Reading a minibinder's interface with LmbU

The target is LmbU, a protein from actinomycetes, and the sequence used may cover just one domain of it. The binding site is mostly helical, mixing hydrophobic and aromatic side chains with charged and polar ones.

Target sequence: MRQQNVPEPTSPSSSMVAGLGGLGKRPNRLMVTRVGLRFPLAVDYEDWELAGTKLAAFADASAWCLGDWVVFGQHRYTDRYRRAVAAAGLDYQTLRNYAWVARRFELSRRRPELSFQHHAEVAALPEHEQNYWLSQAVRNGWSRNQLRQHVRGQRDGVVKEAAAPQLNVPPELVDRWRAAAREKKCSLESWIVQQLNAAAAETLGCSIPA

The starting binder has 75 residues and two helices: SEEELEEELVILMAKFAEKVDELFNLIDDLEDAKNAGDEEKAKEIAEKIFEVLEEAFDILEQIEDVLEKLEELEQ

Computed backbone of the complex, before any changes:
């Protein structure tokens, strides 16, 4: 009988703290913040960018850890927790939202290239749509707001007929494709369609080693 | 008691989550200001980010203290 594989840390909070300590460094290294973070006297833009990146990673890890913490304990304590938070003059909604996002994304599906907030924008969608939109955001370097706009545009947009997908392709790849199309003496669009049709035909033919 | 510590813990977690959420919004605002080329605005936002971060770490310290107390009770 195996009972030890349950992630029932007798203290799920210990896992959360360990995660935060691993990603953001313990507060004693954040005495750096209290010492004023030893930025160069002439604030170097590159050092500023690096510090901002680390701060964003801390915020992301914190939100995931908070969400995971609530998910682990939610069934036994939710009403009591909500009342305690409200009595302290605080809003439980943020914890509830983080838990909801964490529940929607098992660890293996979380994209480290994207923020927690990117995941939150698509958390309500079916898993395959989540994967699609997160991949688009990585490929195109979208901010969370840009991702939101694209997701809302598709949901609110009236695509009456099957609209062709919009592809954001690096210009150097487009240039290479355009050159290939010239070699074949056809338009770029025709060349693209031809290549994709050939690939689809092979896939639908169930080629094994393909 | 364990129940009182658990309630204190969730209150601290809620406070911490509010700071994390503030940080998310400020990071978005900073990116917008940098994209607009507004360096003075970006500096204002960066200063507020450090303020919020310091508050978040103070709360995290308190969380760690509560967790230590809870760990002692479980022994």
């Amino acid at each position: 009988m195996r009972q030890q594989n349950v992630p029932e840390p007798t203290s799920p909070s210990s896992s959360m703290v360990a995660g935060l300590g691993g990603l953001g460094k313990r507060p004693n290294r954040l005495m750096v913040t209290r010492v004023g973070l030893r930025f160069p006297l002439a604030v170097d833009y590159e050092d500023w960018e690096l510090a901002g990146t680390k701060l964003a990673a801390f915020a992301d890890a914190s939100a995931w850890c908070l969400g995971d913490w609530v998910v682990f304990g939610q069934h036994r304590y939710t009403d009591r927790y909500r009342r305690a938070v409200a009595a302290a003059g605080l809003d439980y909604q943020t914890l509830r939202n983080y838990a909801w996002v964490a529940r929607r994304f098992e660890l293996s599906r979380r994209r480290p290239e994207l923020s927690f907030q990117h995941h939150a924008e698509v958390a309500a969608l079916p898993e395959h749509e989540q994967n699609y939109w997160l991949s688009q955001a990585v490929r195109n370097g979208w901010s969370r707001n840009q991702l939101r706009q694209h997701v809302r545009g598709q949901r609110d947009g009236v695509v009456k007929e099957a609209a062709a997908p919009q592809l954001n392709v690096p210009p150097e790849l487009v240039d290479r494709w355009r050159a290939a199309a010239r070699e074949k003496k056809c338009s770029l669009e025709s060349w693209i369609v031809q290549q994709l049709n050939a690939a689809a035909a092979e896939t639908l033919g169930c080629s094994i080693p393909a | 008691s364990e129940e009182e510590l658990e309630e204190e813990l969730v209150i601290l977690m809620a406070k911490f989550a509010e700071k994390v959420d503030e940080l998310f919004n400020l990071i978005d605002d900073l990116e917008d200001a940098k994209n607009a080329g507004d360096e003075e605005k970006a500096k204002e936002i960066a200063e507020k980010i450090f303020e919020v971060l310091e508050e978040a770490f103070d709360i995290l310290e308190q969380i760690e203290d509560v967790l230590e107390k809870l760990e002692e009770l479980e022994q």

However plausible they look, all structures and binding effects here are computed, not measured. Each design makes substitutions in the binder and is compared with the baseline, the best design so far.

1. Q: Is E39R something I'd regret ordering, binding-wise? A: No, it is predicted to improve binding. This position in the binder's second helix goes from negative to positive, but neither side chain keeps a steady hold on the target. Binder F50 and L53 even lose packing against target F39 and L55, so the contacts do not explain the gain. E39R joins the baseline.

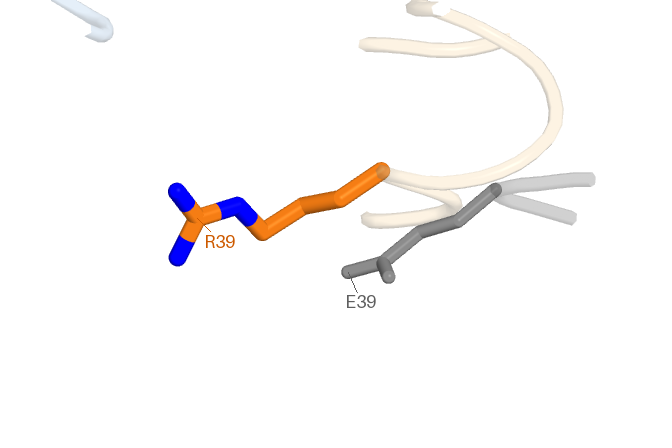
E39R, with the old side chain gray and the new one orange; target residues, blue in these close-ups, are too distant to appear. Throughout, dashed lines are the polar contacts of just the one model drawn; some don't hold up in repeat predictions, and the text doesn't count them.

2. Q: Which way do F24Q and F50I together shift predicted affinity? A: Sharply downward. F24, in the binder's first helix, lies against target A59, D60, A63, F116 and Q117. Glutamine hydrogen-bonds to D60 but leaves both alanines, while binder I50 picks up target F39. Losing the ring's hydrophobic cover is a plausible cost, though this pair cannot separate the causes. The baseline stays.

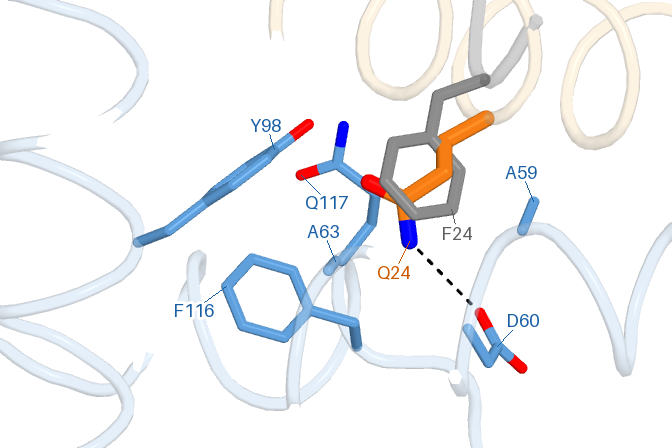
F24Q with target A59, D60, A63, Y98, F116 and Q117.

3. Q: Would K43G, F50I and F57Q be a step backward for this binder? A: No, in the model it is more like standing still. Binder position 43 has no stable partner before or after, and position 50 only grazes the target either way. Q57 gives up the phenylalanine's packing on target R26 and F58, a loss apparently minor or offset. None is kept.

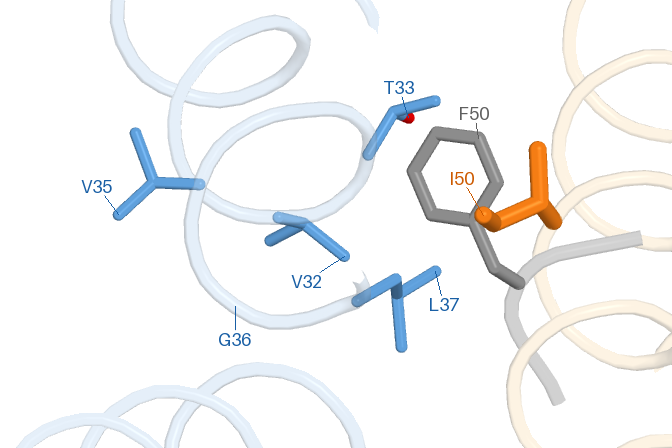
F50I with target V32, T33, V35, G36 and L37.

4. Q: If D21L and E47R were made, would binding suffer? A: Yes, severely in the prediction, which finds no reliable bound arrangement. Binder D21 hydrogen-bonds to target Y98, something a leucine side chain cannot do, whereas binder E47 has no lasting contact. That makes D21L the likelier culprit, without proving it. Both are dropped.

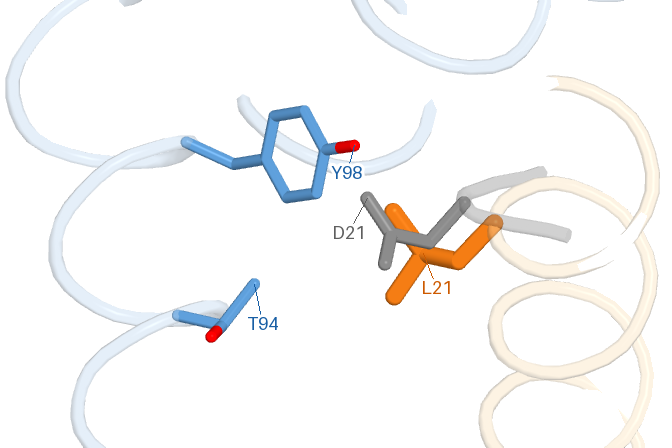
D21L with target T94 and Y98.

5. Q: Would I regret ordering F24Q by itself? A: Probably; predicted binding gets worse. Glutamine keeps target Q117 and hydrogen-bonds to target Y98, but abandons A59, D60, A63 and F116, and binder D21 loses its own bond to Y98. This patch seems to favor a broad nonpolar ring over an amide. The baseline keeps F24.

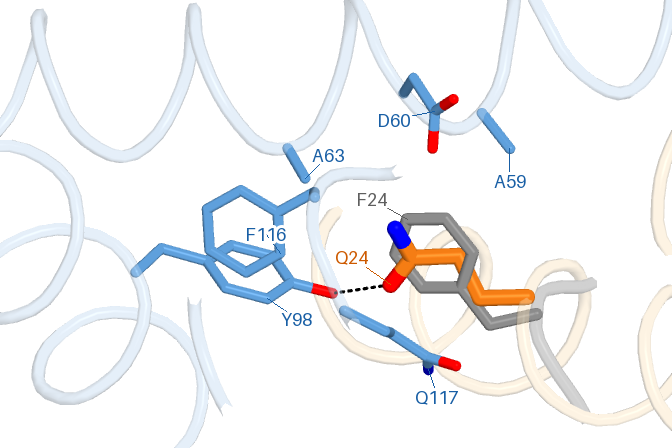
F24Q alone, with target A59, D60, A63, Y98, F116 and Q117.

6. Q: In which direction do F24Q, I27V and L67I move affinity? A: Downward, by a large predicted margin. Q24 again sheds most of the ring's packing, V27 trades target L55 for A56, and I67 keeps target V17 but loses S13. The binder also shifts position. The drop exceeds that of F24Q alone, suggesting that one or both companions add to the cost. The baseline holds.

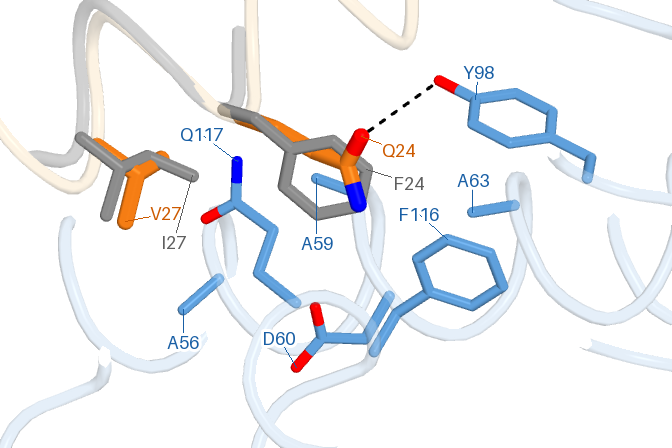
F24Q and I27V with target A56, A59, D60, A63, Y98, F116 and Q117.

7. Q: Would I27V alone be a step backward? A: Yes, modelled binding worsens. Valine, a carbon shorter than isoleucine, touches target A56 instead of L55, and binder L23 loses L55 too. Binder L53 gains that contact, but in this arrangement the first helix seems to benefit from isoleucine's reach. I27 stays.

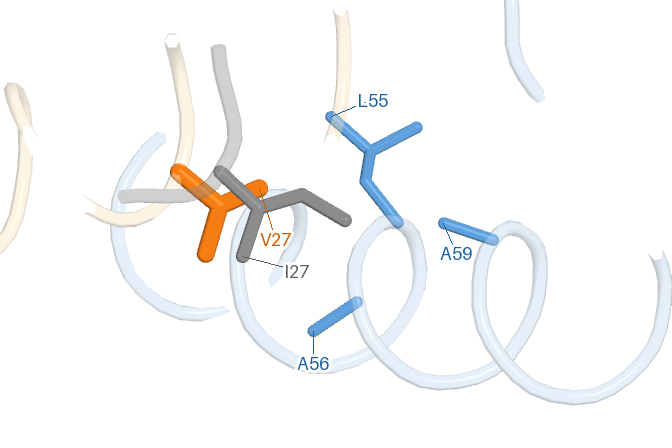
I27V with target L55, A56 and A59.

8. Q: If E51V and L53Y were made, would binding suffer? A: No, it is expected to hold steady. Binder position 51 stays clear of the target. The larger Y53 retains target F58 and adds L55, but binder L23 and I27 both let go of L55, so gains and losses may cancel. The baseline is unchanged.

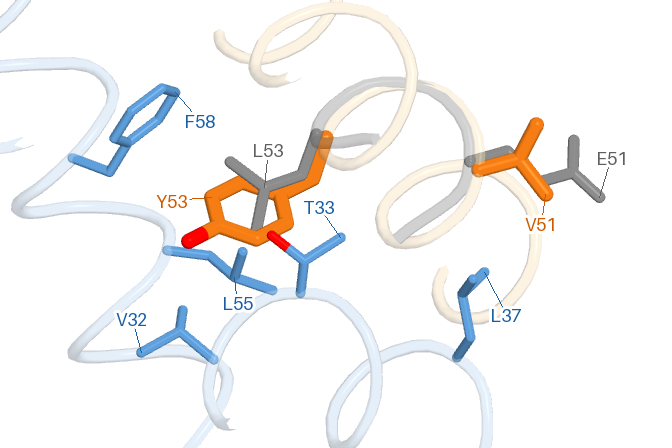
L53Y and E51V with target V32, T33, L37, L55 and F58.

9. Q: Is I49D an order I'd regret? A: Not really; predicted binding is about the same. Aspartate rests against target L55, as isoleucine does. A charge beside a leucine is usually a poor match, so this second-helix position may be partly exposed to water. I49D is not carried forward.

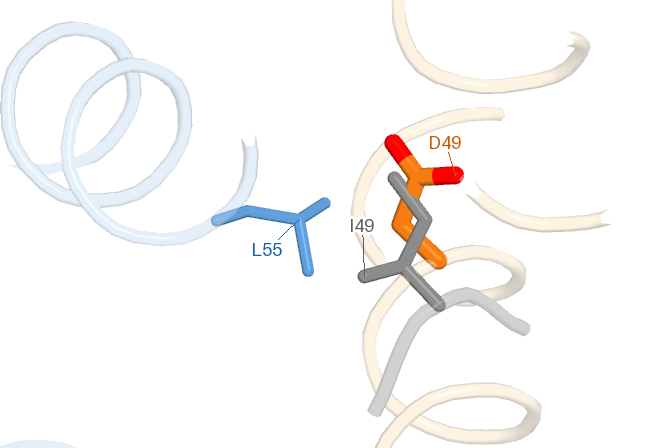
I49D with target L55.

10. Q: Where do E3N and E61Y send affinity? A: Downward; it likely drops. Binder E3 and E61 form salt bridges with target R80 and R26, respectively. N3 manages only a backbone hydrogen bond with R80, Y61 finds no steady partner, and the binder moves. Losing these charge pairs probably matters, though their shares are unknown. Both glutamates stay.

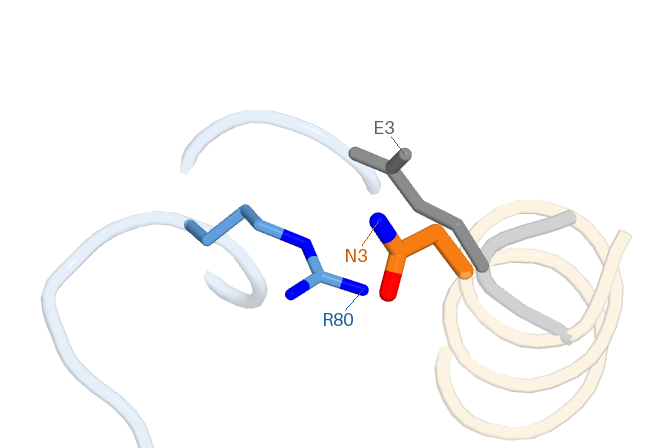
E3N with target R80.

11. Q: Would F57L, L60Y and E71K set this binder back? A: Yes, computed binding worsens. L57 keeps target F58 but loses R26. Y60 gives up leucine's packing on target L20 and merely brushes R34, while K71 loses a faint touch on target S14. Binder F16 also leaves L20, so uncovering that hydrophobic residue may contribute. All three are discarded.

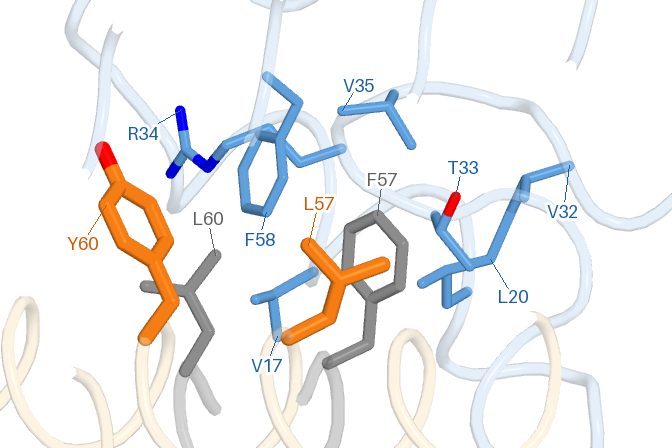
F57L and L60Y with target V17, L20, V32, T33, R34, V35 and F58.

12. Q: If V20K, L23V and A42F were made, would binding suffer? A: Yes, heavily by prediction, with no trustworthy complex emerging. In the baseline, binder V20 nestles against target A59, S62 and Y98, binder L23 meets target L55 and F58, and binder A42 skims target W48. Forcing a long, charged lysine into valine's space is a likely problem, but the other changes could contribute. The baseline stands.

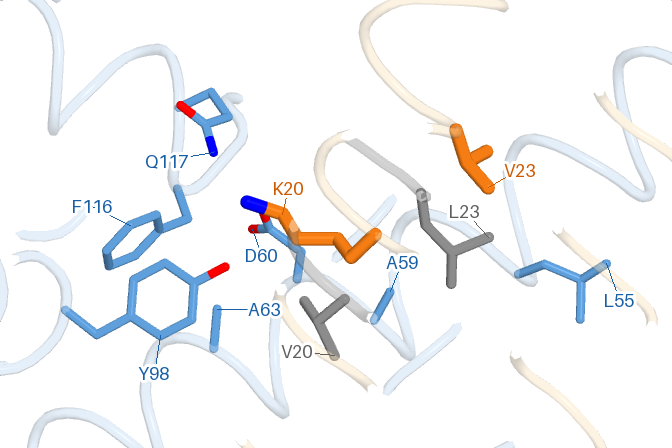
V20K and L23V with target L55, A59, D60, A63, Y98, F116 and Q117.

13. Q: Would I regret ordering I49M with L53Y? A: No, the pair improves predicted binding. Flexible M49 stays on target L55 as the binder resettles. Y53 extends from target F58 to R38, F39 and L55 and hydrogen-bonds to the backbone of L37, while binder E54 gains a salt bridge with R38. L53Y brings no gain alongside E51V, so its value may depend on context. Both substitutions enter the baseline.

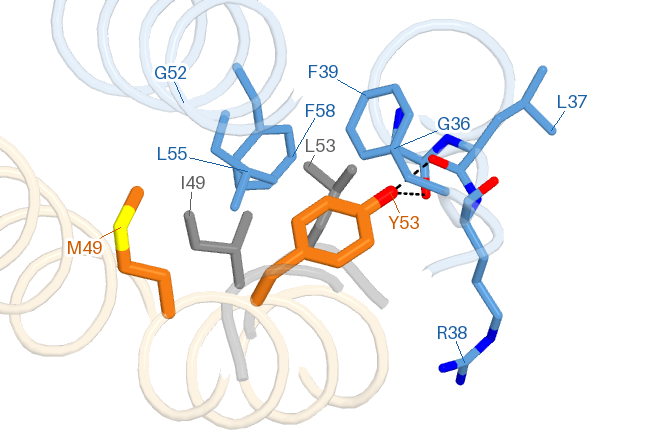
L53Y and I49M with target G36, L37, R38, F39, G52, L55 and F58.

14. Q: Which way do M49W and E64L shift affinity? A: It is predicted to fall. Tryptophan's extra bulk finds nothing beyond target L55. L64 loses glutamate's salt bridge with target R29 and its packing on R29 and V32, and binder E54 parts from target R38. Weaker charge pairing may be responsible, but neither substitution is isolated. The baseline remains.

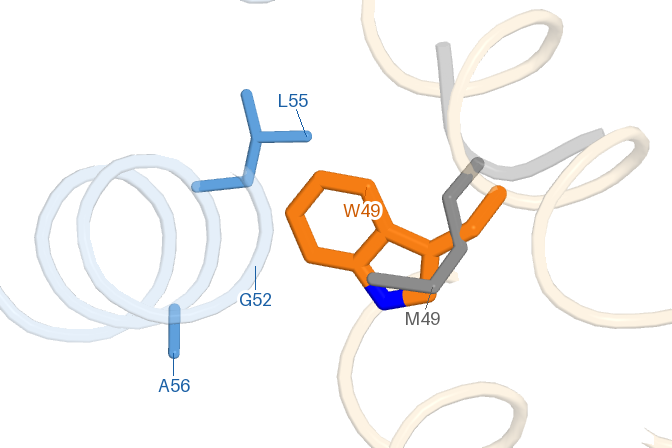
M49W with target G52, L55 and A56.

15. Q: Would L30W, A46L and F50I be a step backward? A: No, a predicted step forward. Where leucine only grazes target G52, W30 lies against both G52 and E49. L46 keeps target W48 and reaches A51. The smaller I50 largely withdraws from target F39, L41, A51 and L55. The binder shifts, and its D32 gains a hydrogen bond to target N145 while Y53 loses the one to L37. Better filling around target W48 to G52 may outweigh the losses, but the credit belongs to the set, which joins the baseline.

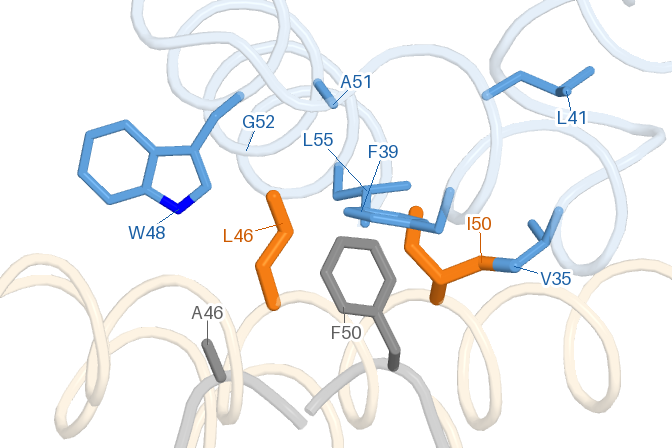
F50I and A46L with target V35, F39, L41, W48, A51, G52 and L55.

16. Q: If I27V, E64F and D65E were made, would binding suffer? A: No, the model has it holding about steady. Binder position 27 now touches target A56 with either side chain, which may explain why valine is tolerated here. F64 loses glutamate's contact with target V17, and position 65 remains unengaged. None is adopted.

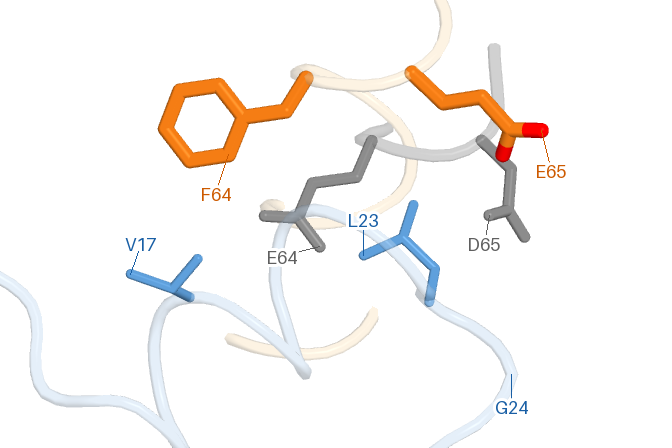
E64F and D65E with target V17, L23 and G24.

The best overall is design 15, which carries L30W, E39R, A46L, I49M, F50I and L53Y and is predicted to bind far better than the start.

Final sequence: SEEELEEELVILMAKFAEKVDELFNLIDDWEDAKNAGDREKAKEILEKMIEVYEEAFDILEQIEDVLEKLEELEQ

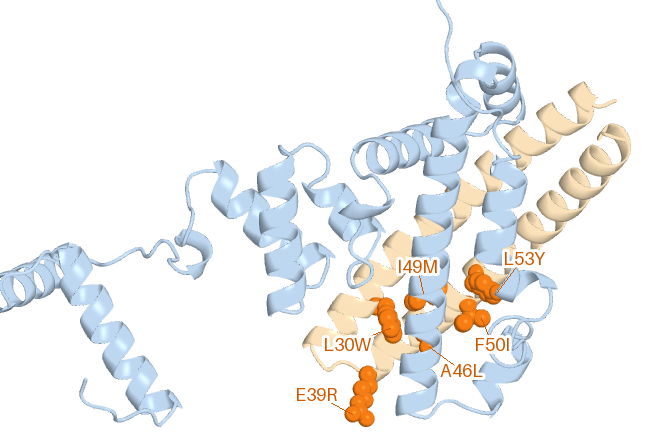
The final complex, with the target pale blue, the binder pale orange and side chains that differ from the start as orange spheres.

What does LmbU want? The predictions favor a largely hydrophobic face on the binder's first helix. The clearest case is aromatic F24 against target A59, A63 and F116. Nearby, they favor compact V20, a hydrogen-bonding D21 for target Y98, and isoleucine as the safer choice at 27. Binder V10, M13 and F16 cover the region around target L66 and W69, though they go untested.

The models also favor, in combination, large nonpolar or aromatic side chains on the binder: W30 and L46 around target W48 to G52, and M49 and Y53 around target L55 and F58. Binder L60 on target L20 and acidic E3 and D28, facing target R80 and R144, look worth keeping. R39 is favored for unclear reasons.

The predictions argue against glutamine at binder position 24 and, on evidence from combined substitutions, against lysine at 20, leucine at 21 and removing glutamates that pair with target arginines. Added bulk appears useful only where it finds more target surface.